# Nanobody edits against a bacterial winged helix-turn-helix regulator, step by step

The target is a winged helix-turn-helix transcriptional regulator from bacteria.

Target sequence: MATAQRIEKAFDALGDPTRRAVFRRVRRGNRSVREIADGMKVSRPAVSQHLKVLKSAGLVLVQVDGARRLYGIDPNGIETLKEWLDGFWDTTLEAFKRAAEQEQARSEN

Starting nanobody, the first running best: DVQLVESGGGLVQAGGSLGLSCAASGTFSFFDAIGWYRQAPGKQREMVATSTGTGRLYYADSAKGRFTISRDNAKNTVYLQMNSLKPEDTAVYYCNYMKLDLRKGLQAYWGQGTQVTVSS

Every structure and every change in binding described here is a computed prediction, and none has been confirmed by measurement. Residues are numbered sequentially along each chain.

## 1. Threonine 54 to serine, leucine 57 to threonine

Both edits are in CDR2. In the starting binder, Thr54 rests against the target's Lys82 and Leu85 and hydrogen-bonds to its Asp86, while Leu57 has no steady contact with the target.

The predicted effect is neutral, so the running best stays as it was. Ser54 keeps the hydrogen bond to Asp86 and the contact with Leu85 but loses Lys82. Thr57 still touches nothing. Serine retains threonine's hydroxyl, which probably explains why so little changes.

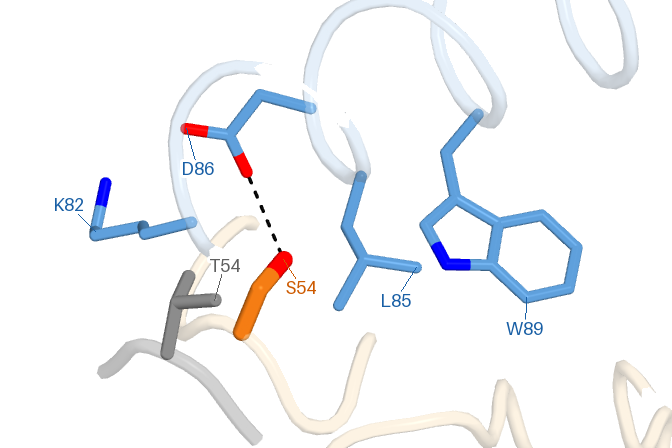
Threonine 54 to serine, with the old side chain in gray, the new one in orange and the target's Lys82, Leu85, Asp86 and Trp89 in blue. Here and below, any dashes link polar atoms that lie close in one sampled model; some don't hold up in repeat predictions, and the text doesn't count them.

## 2. Phenylalanine 28 to leucine, aspartate 32 to tryptophan, leucine 100 to threonine

Two CDR1 edits join one in CDR3. Phe28 makes slight contact with the target's Arg24, and Asp32 does the same with Trp89. Leu100 is more deeply involved, lying against the target's Phe11, Trp84 and Phe88.

The combination is predicted to be harmful, by a large margin, and none of it is kept. The model can't place this variant reliably on the target, so there are no new contacts to read. One plausible contributor is Thr100, a smaller and more polar side chain facing three aromatic rings, but the three edits can't be separated.

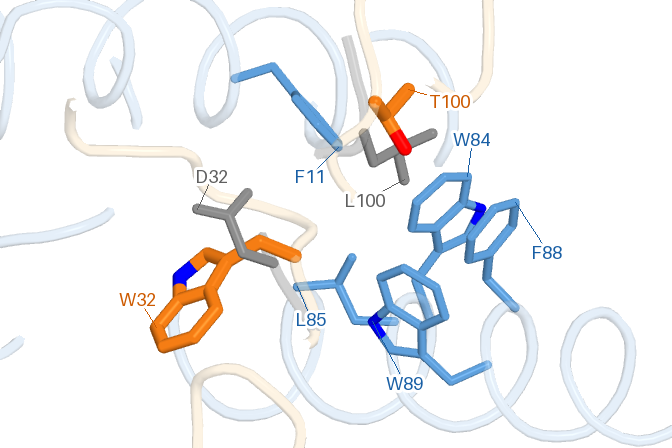
Leucine 100 to threonine and aspartate 32 to tryptophan, with the variant laid onto the earlier design's pose near the target's Phe11, Trp84, Leu85, Phe88 and Trp89.

## 3. Phenylalanine 30 to leucine, aspartate 32 to serine

Both edits are in CDR1 of the unchanged running best. Phe30 contacts the target's Leu81, Lys82 and Leu85; Asp32 only grazes Trp89.

This pair is predicted to be harmless, with no real gain or loss, and the running best is unchanged. Leu30 now touches Leu81, Lys82, Leu85 and Trp89, all lightly, and Ser32 still grazes Trp89. Leucine is smaller than phenylalanine but also hydrophobic, which may be enough among these leucines.

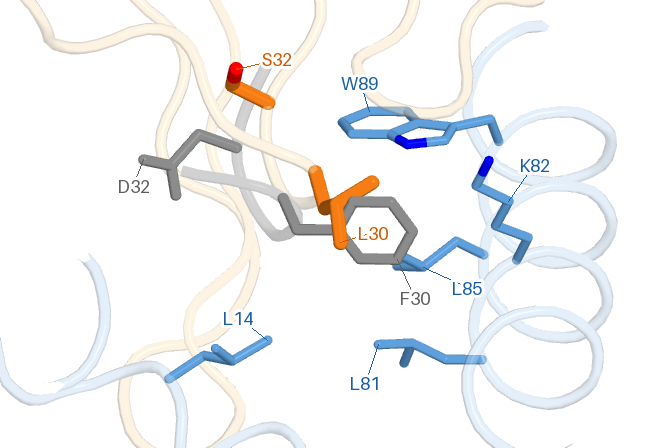
Phenylalanine 30 to leucine and aspartate 32 to serine, with the target's Leu14, Leu81, Lys82, Leu85 and Trp89.

## 4. Serine 29 to aspartate, alanine 33 to proline

These are two more CDR1 edits. Ser29 has no steady contact with the target, and Ala33 sits against the target's Trp89.

The step is predicted to weaken binding severely, so both edits are dropped. On paper there are gains: Asp29 forms a salt bridge with the target's Arg20, Pro33 keeps Trp89, and the binder's Met47 and Met98 pick up Lys97 and Leu93. But the neighboring Phe30 loses Leu81, Lys82 and Leu85. Proline is rigid and may disturb the loop, though the aspartate could share the blame.

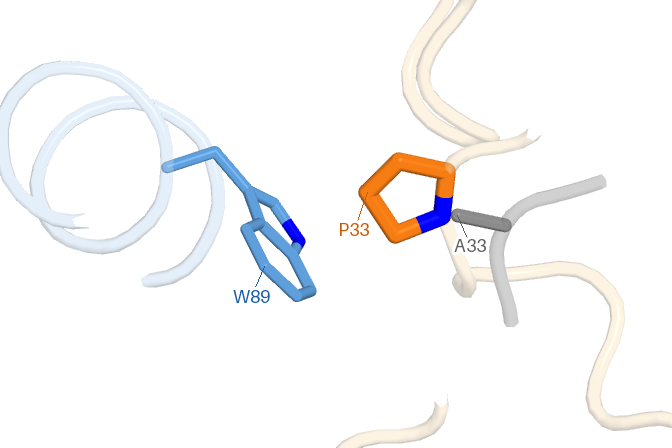
Alanine 33 to proline, beside the target's Trp89.

## 5. Threonine 52 to methionine, arginine 56 to asparagine

Here the edits are in CDR2. Thr52 contacts the target's Trp89. Arg56 lies against Asp86 and forms a salt bridge with Asp90, both on the target.

A predicted loss follows, and the running best stands. Met52 still contacts Trp89, but Asn56 only brushes Asp86 and its salt bridge is gone. Tyr58 also loses Leu93, while new contacts with the target's Gln104 and Thr92 appear elsewhere. Asparagine carries no charge to pair with the target's acidic residues, a likely part of the loss, although methionine 52 can't be cleared.

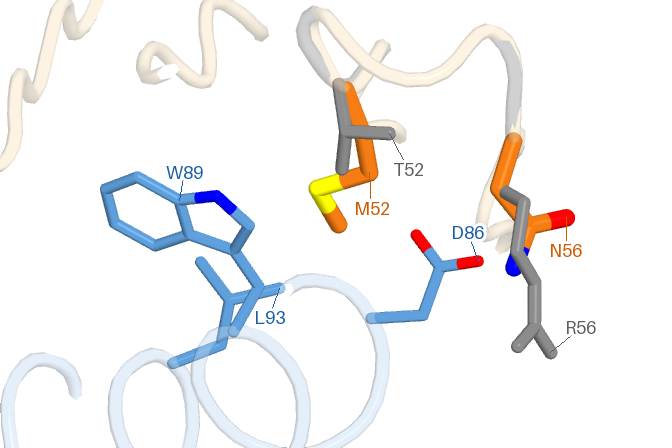
Threonine 52 to methionine and arginine 56 to asparagine, with the old binder laid onto the new pose near the target's Asp86, Trp89 and Leu93.

## 6. Aspartate 32 to alanine, leucine 102 to alanine

One edit is in CDR1 and one in CDR3. Asp32 has its slight contact with the target's Trp89, and Leu102 rests against the target's Phe11.

The predicted change is negligible, and neither edit is carried forward. Ala32 still grazes Trp89, and Ala102 still reaches Phe11. In this version of the binder, Leu102 seems to contribute little that a smaller hydrophobic residue can't supply.

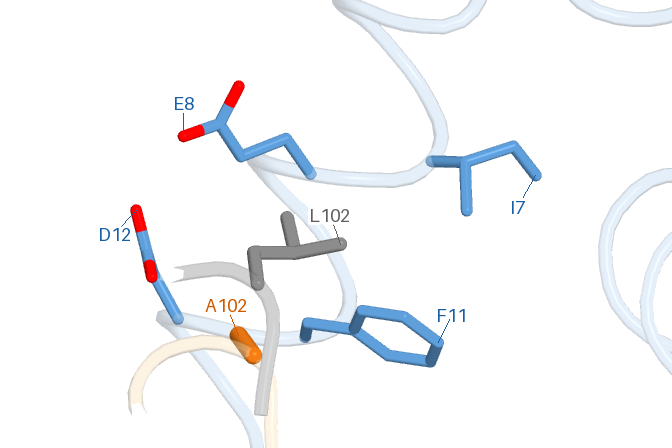
Leucine 102 to alanine, with the target's Ile7, Glu8, Phe11 and Asp12.

## 7. Phenylalanine 31 to proline, alanine 33 to isoleucine, arginine 56 to tyrosine

Phe31, in CDR1, contacts four hydrophobic target residues: Phe11, Leu14, Leu81 and Leu85. Ala33 touches Trp89, and Arg56 has its contact with Asp86 and salt bridge with Asp90.

The predicted effect is strongly negative, and all three edits are discarded. No trustworthy placement on the target comes out of the modelling, so new contacts can't be described. Replacing Phe31 removes a large aromatic side chain from a greasy patch, a reasonable suspect, but not one this step isolates.

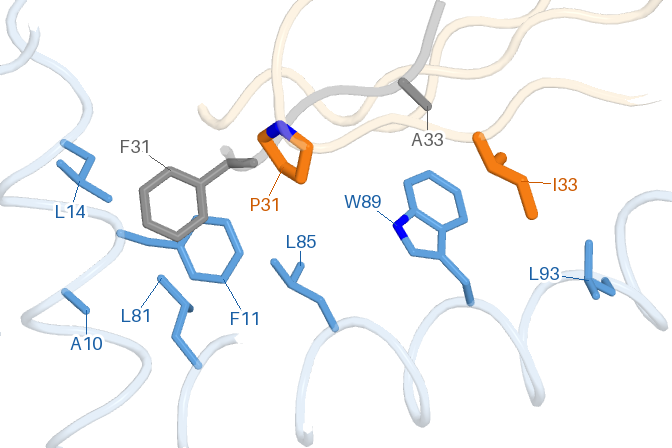
Phenylalanine 31 to proline and alanine 33 to isoleucine, with the target's Ala10, Phe11, Leu14, Leu81, Leu85, Trp89 and Leu93.

## 8. Threonine 27 to isoleucine, phenylalanine 28 to leucine

Both residues are at the start of CDR1, and each makes only slight contact with the target's Arg24.

The pair is predicted to be harmless, leaving the running best in place. Ile27 and Leu28 both lose touch with Arg24, and nothing else of note shifts. These positions appear to lie at the margin of the interface. Since phenylalanine 28 to leucine also appeared in step 2, that large loss more likely came from its companions.

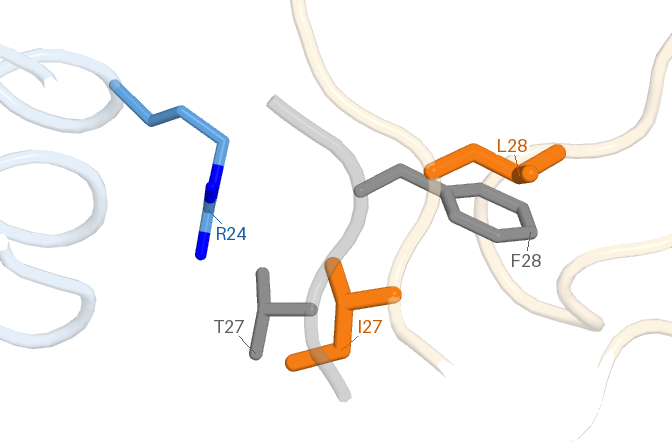
Threonine 27 to isoleucine and phenylalanine 28 to leucine, near the target's Arg24.

## 9. Alanine 33 to isoleucine, arginine 56 to asparagine, tyrosine 58 to glutamine

Ala33 contacts the target's Trp89, and Arg56 pairs with Asp90 while touching Asp86. Tyr58, in CDR2, lies against Trp89, Asp90 and Leu93 and hydrogen-bonds to Asp90.

Together these edits are predicted to be very harmful, and the running best doesn't move. Again the variant has no dependable modelled position. The set removes both a positive charge and an aromatic ring near Asp90, which may matter, but the contribution of each edit stays unknown.

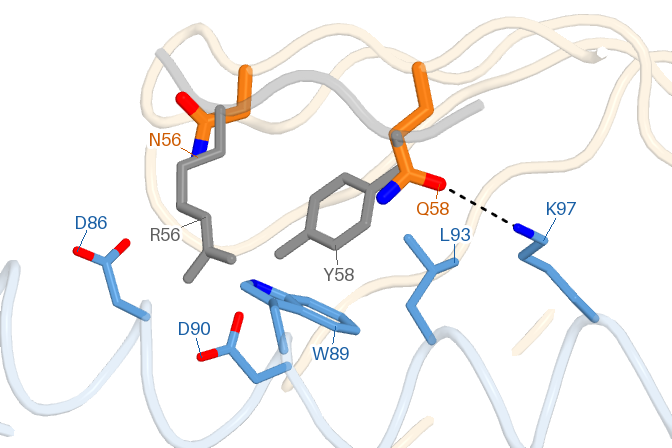
Tyrosine 58 to glutamine and arginine 56 to asparagine, with the target's Asp86, Trp89, Asp90, Leu93 and Lys97.

## 10. Serine 29 to glutamate, alanine 33 to methionine, tyrosine 58 to leucine

Ser29 has no steady target contact. Ala33 meets Trp89, and Tyr58 has its contacts with Trp89, Asp90 and Leu93 plus the hydrogen bond to Asp90.

The step is predicted to weaken binding, and its edits are left behind. Glu29 gains salt bridges with the target's Arg20 and Arg24, and Met33 adds Leu93 to Trp89. Leu58, however, only skims Leu93, and Phe30, Thr50 and Leu100 each lose a contact. Leucine can't make tyrosine's hydrogen bond, so the new charge pairs may not cover what is lost.

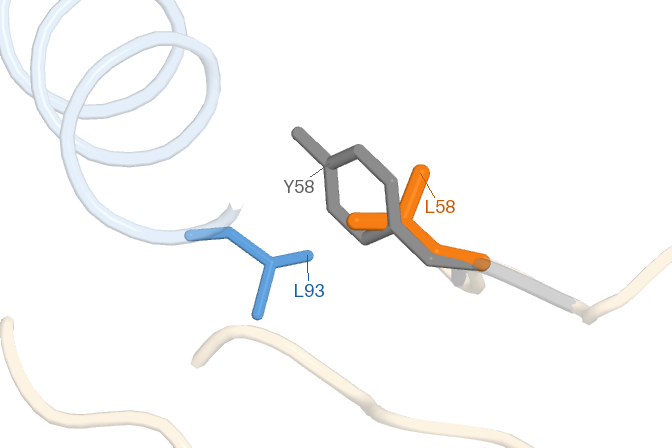
Tyrosine 58 to leucine, with the old binder laid onto the new pose near the target's Leu93.

## 11. Phenylalanine 30 to methionine, arginine 56 to lysine

Phe30 contacts the target's Leu81, Lys82 and Leu85, while Arg56 touches Asp86 and forms the salt bridge with Asp90.

Predicted binding is essentially level, so the running best is retained. Met30 keeps Leu81 and Leu85, and Lys56 keeps the salt bridge with Asp90. Both replacements preserve the basic character of the originals, one hydrophobic and one positively charged, which fits the flat result.

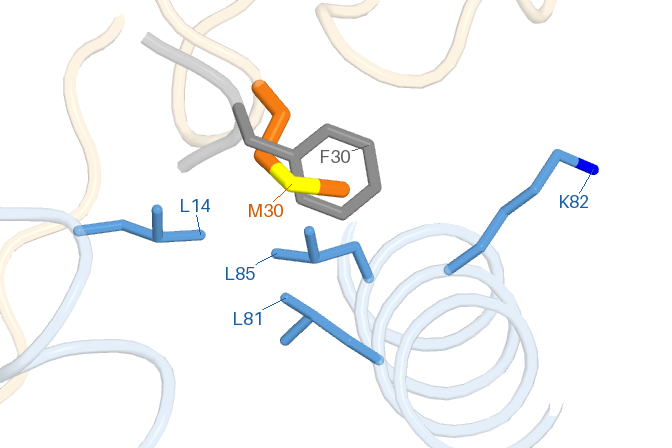
Phenylalanine 30 to methionine, with the target's Leu14, Leu81, Lys82 and Leu85.

## 12. Tyrosine 58 to phenylalanine, leucine 100 to arginine

Tyr58 contacts Trp89, Asp90 and Leu93 and hydrogen-bonds to Asp90. Leu100 lies against the target's Phe11, Trp84 and Phe88.

This is a predicted loss, and neither edit is adopted. Phe58 keeps only Leu93, and Arg100 keeps only Phe88. New contacts with the target's Lys97, Leu93 and Phe96 form elsewhere. Phenylalanine lacks tyrosine's hydroxyl, and arginine brings a charge to a mostly aromatic site; either could be responsible.

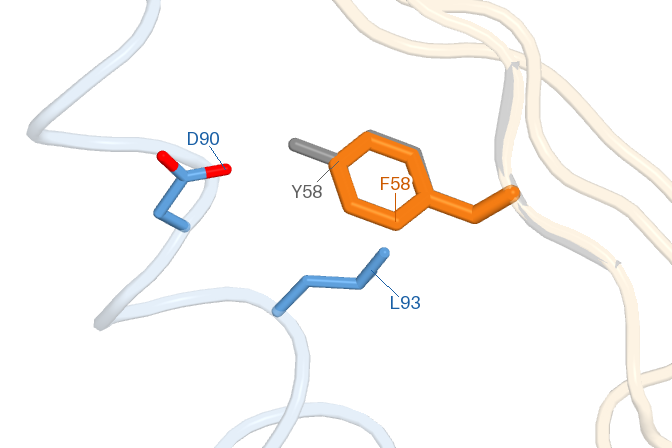
Tyrosine 58 to phenylalanine, with the old binder laid onto the new pose near the target's Asp90 and Leu93.

## 13. Arginine 56 to tyrosine, leucine 102 to tyrosine

Arg56 has its salt bridge with Asp90 and contact with Asp86, and Leu102 touches Phe11.

No meaningful change is predicted, and the running best holds. Tyr102 reaches Ile7, Glu8, Phe11 and Trp84, a much wider footprint. Tyr56 swaps the salt bridge for a hydrogen bond to Asp90, and Tyr58 shifts its own hydrogen bond from Asp90 to Glu94. Gains at one end may be offsetting losses at the other.

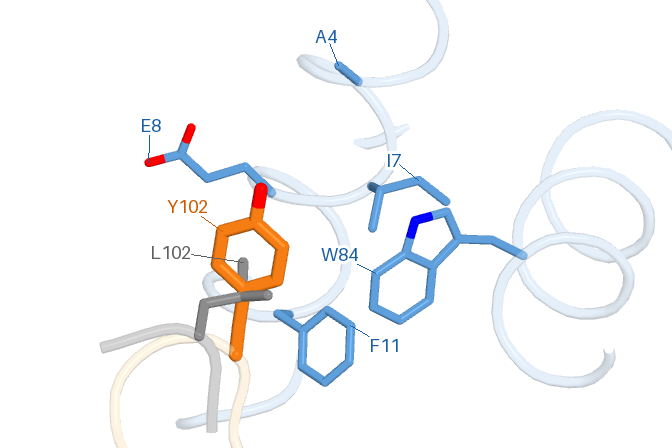
Leucine 102 to tyrosine, with the target's Ala4, Ile7, Glu8, Phe11 and Trp84.

## 14. Serine 29 to leucine, methionine 98 to tyrosine

Ser29 has no steady contact with the target. Met98, in CDR3, lies against the target's Trp89 and Phe96.

The pair is predicted to strengthen binding, and both edits enter the running best. Leu29 now contacts Arg20, and Tyr98 keeps Trp89 and Phe96. Elsewhere, Leu102 adds Ile7 and Trp84, and the binder's Arg103 forms a salt bridge with the target's Asp12. An aromatic ring suits the aromatic pair at 98, but the gain belongs to the two edits jointly.

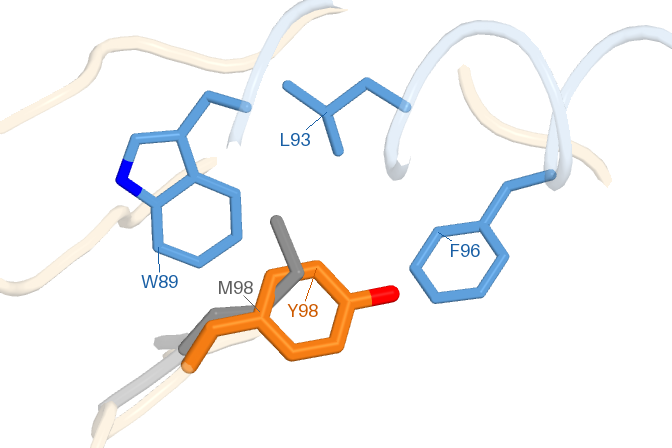
Methionine 98 to tyrosine, with the target's Trp89, Leu93 and Phe96.

## 15. Phenylalanine 30 to isoleucine, arginine 56 to lysine, leucine 102 to phenylalanine

In the new running best, Phe30 contacts Leu81, Lys82 and Leu85. Arg56 forms salt bridges with both Asp86 and Asp90, and Leu102 touches Ile7, Glu8, Phe11 and Trp84.

The predicted effect is positive, and all three edits are carried forward. Ile30 keeps Leu81 and Leu85, Lys56 keeps the salt bridge with Asp90, and Phe102 keeps Ile7, Glu8 and Phe11. The contact list actually shrinks, so it doesn't explain the gain.

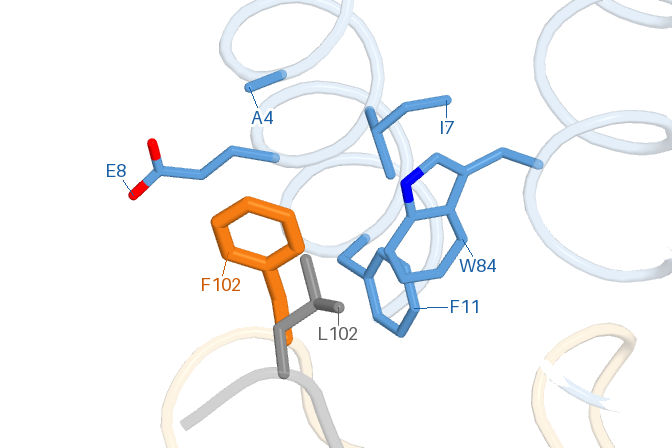
Leucine 102 to phenylalanine, with the target's Ala4, Ile7, Glu8, Phe11 and Trp84.

## 16. Tyrosine 58 to proline, aspartate 101 to glutamate

Tyr58 still has Trp89, Asp90, Leu93 and its hydrogen bond to Asp90. Asp101, in CDR3, barely meets the target's Phe11.

The step is predicted to be harmless, and the running best remains. That is surprising from the contacts alone: Pro58 keeps only Leu93, and Lys56 loses its salt bridge with Asp90. Glu101 is as marginal as Asp101 was. Nothing in the contacts shows what compensates.

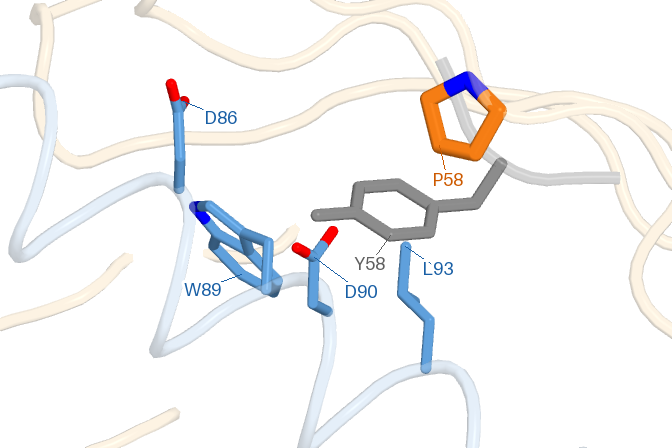
Tyrosine 58 to proline, with the target's Asp86, Trp89, Asp90 and Leu93.

## 17. Threonine 52 to isoleucine, leucine 100 to phenylalanine

Thr52 contacts Trp89, and Leu100 in the current running best lies against Phe11 and Phe88.

A predicted gain results, and both edits are kept. Ile52 touches Asp86 as well as Trp89, and Phe100 contacts Phe11, Trp84 and Phe88. Phe31 adds Ala10 and a hydrogen bond from its backbone to Trp89, while the binder's Asp61 loses a salt bridge with Lys97. More hydrophobic surface against aromatic residues probably helps, though the two edits share the credit.

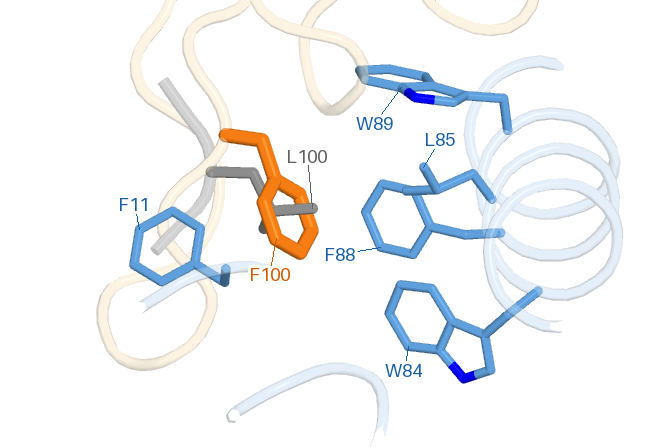
Leucine 100 to phenylalanine, with the target's Phe11, Trp84, Leu85, Phe88 and Trp89.

## The overall best

The last running best is the overall best, with a large predicted gain over the start. It carries Leu29, Ile30, Ile52, Lys56, Tyr98, Phe100 and Phe102.

Final sequence: DVQLVESGGGLVQAGGSLGLSCAASGTFLIFDAIGWYRQAPGKQREMVATSIGTGKLYYADSAKGRFTISRDNAKNTVYLQMNSLKPEDTAVYYCNYYKFDFRKGLQAYWGQGTQVTVSS

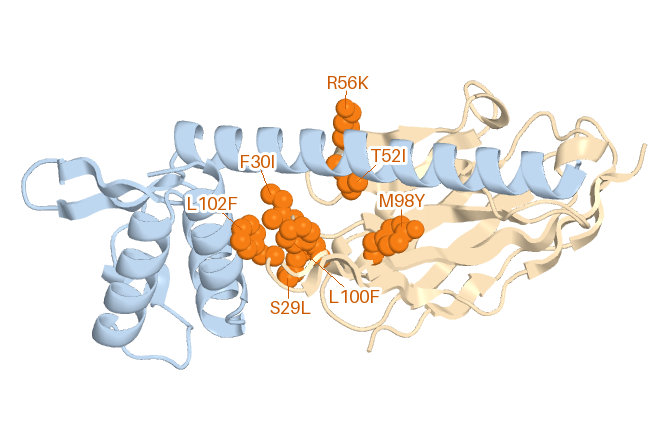
The whole final complex, with the target in pale blue, the binder in pale orange and the side chains that differ from the start as orange spheres.

## What this target wants from a binder

The predictions favor a hydrophobic, partly aromatic binder surface with a few well-placed charges. Position 100 faces Phe11, Trp84 and Phe88: phenylalanine appears in a winning set, threonine and arginine only in losing ones. Tyrosine at 98 suits Trp89 and Phe96. Position 102 is forgiving, taking alanine or tyrosine without harm and phenylalanine in a gain.

In CDR1, position 30 accepts leucine, methionine or isoleucine against Leu81 and Leu85. Phe31 is best kept, given its many contacts, though its one replacement came in company. Ala33 is also best left small: proline, isoleucine and methionine all sat in losing sets. At 29, leucine joined a gain, whereas acidic residues joined losses despite their salt bridges.

In CDR2, position 56 favors lysine or arginine near Asp86 and Asp90; asparagine appeared only in losses, and tyrosine gave mixed results. Isoleucine at 52 looks favorable, and a hydroxyl at 54 preserves the bond to Asp86. Tyr58 is a sensible default, but proline's harmless showing leaves its importance uncertain.

Above all, avoid polar or charged side chains facing the aromatic cluster, and don't count on a new salt bridge to make up for lost hydrophobic contact.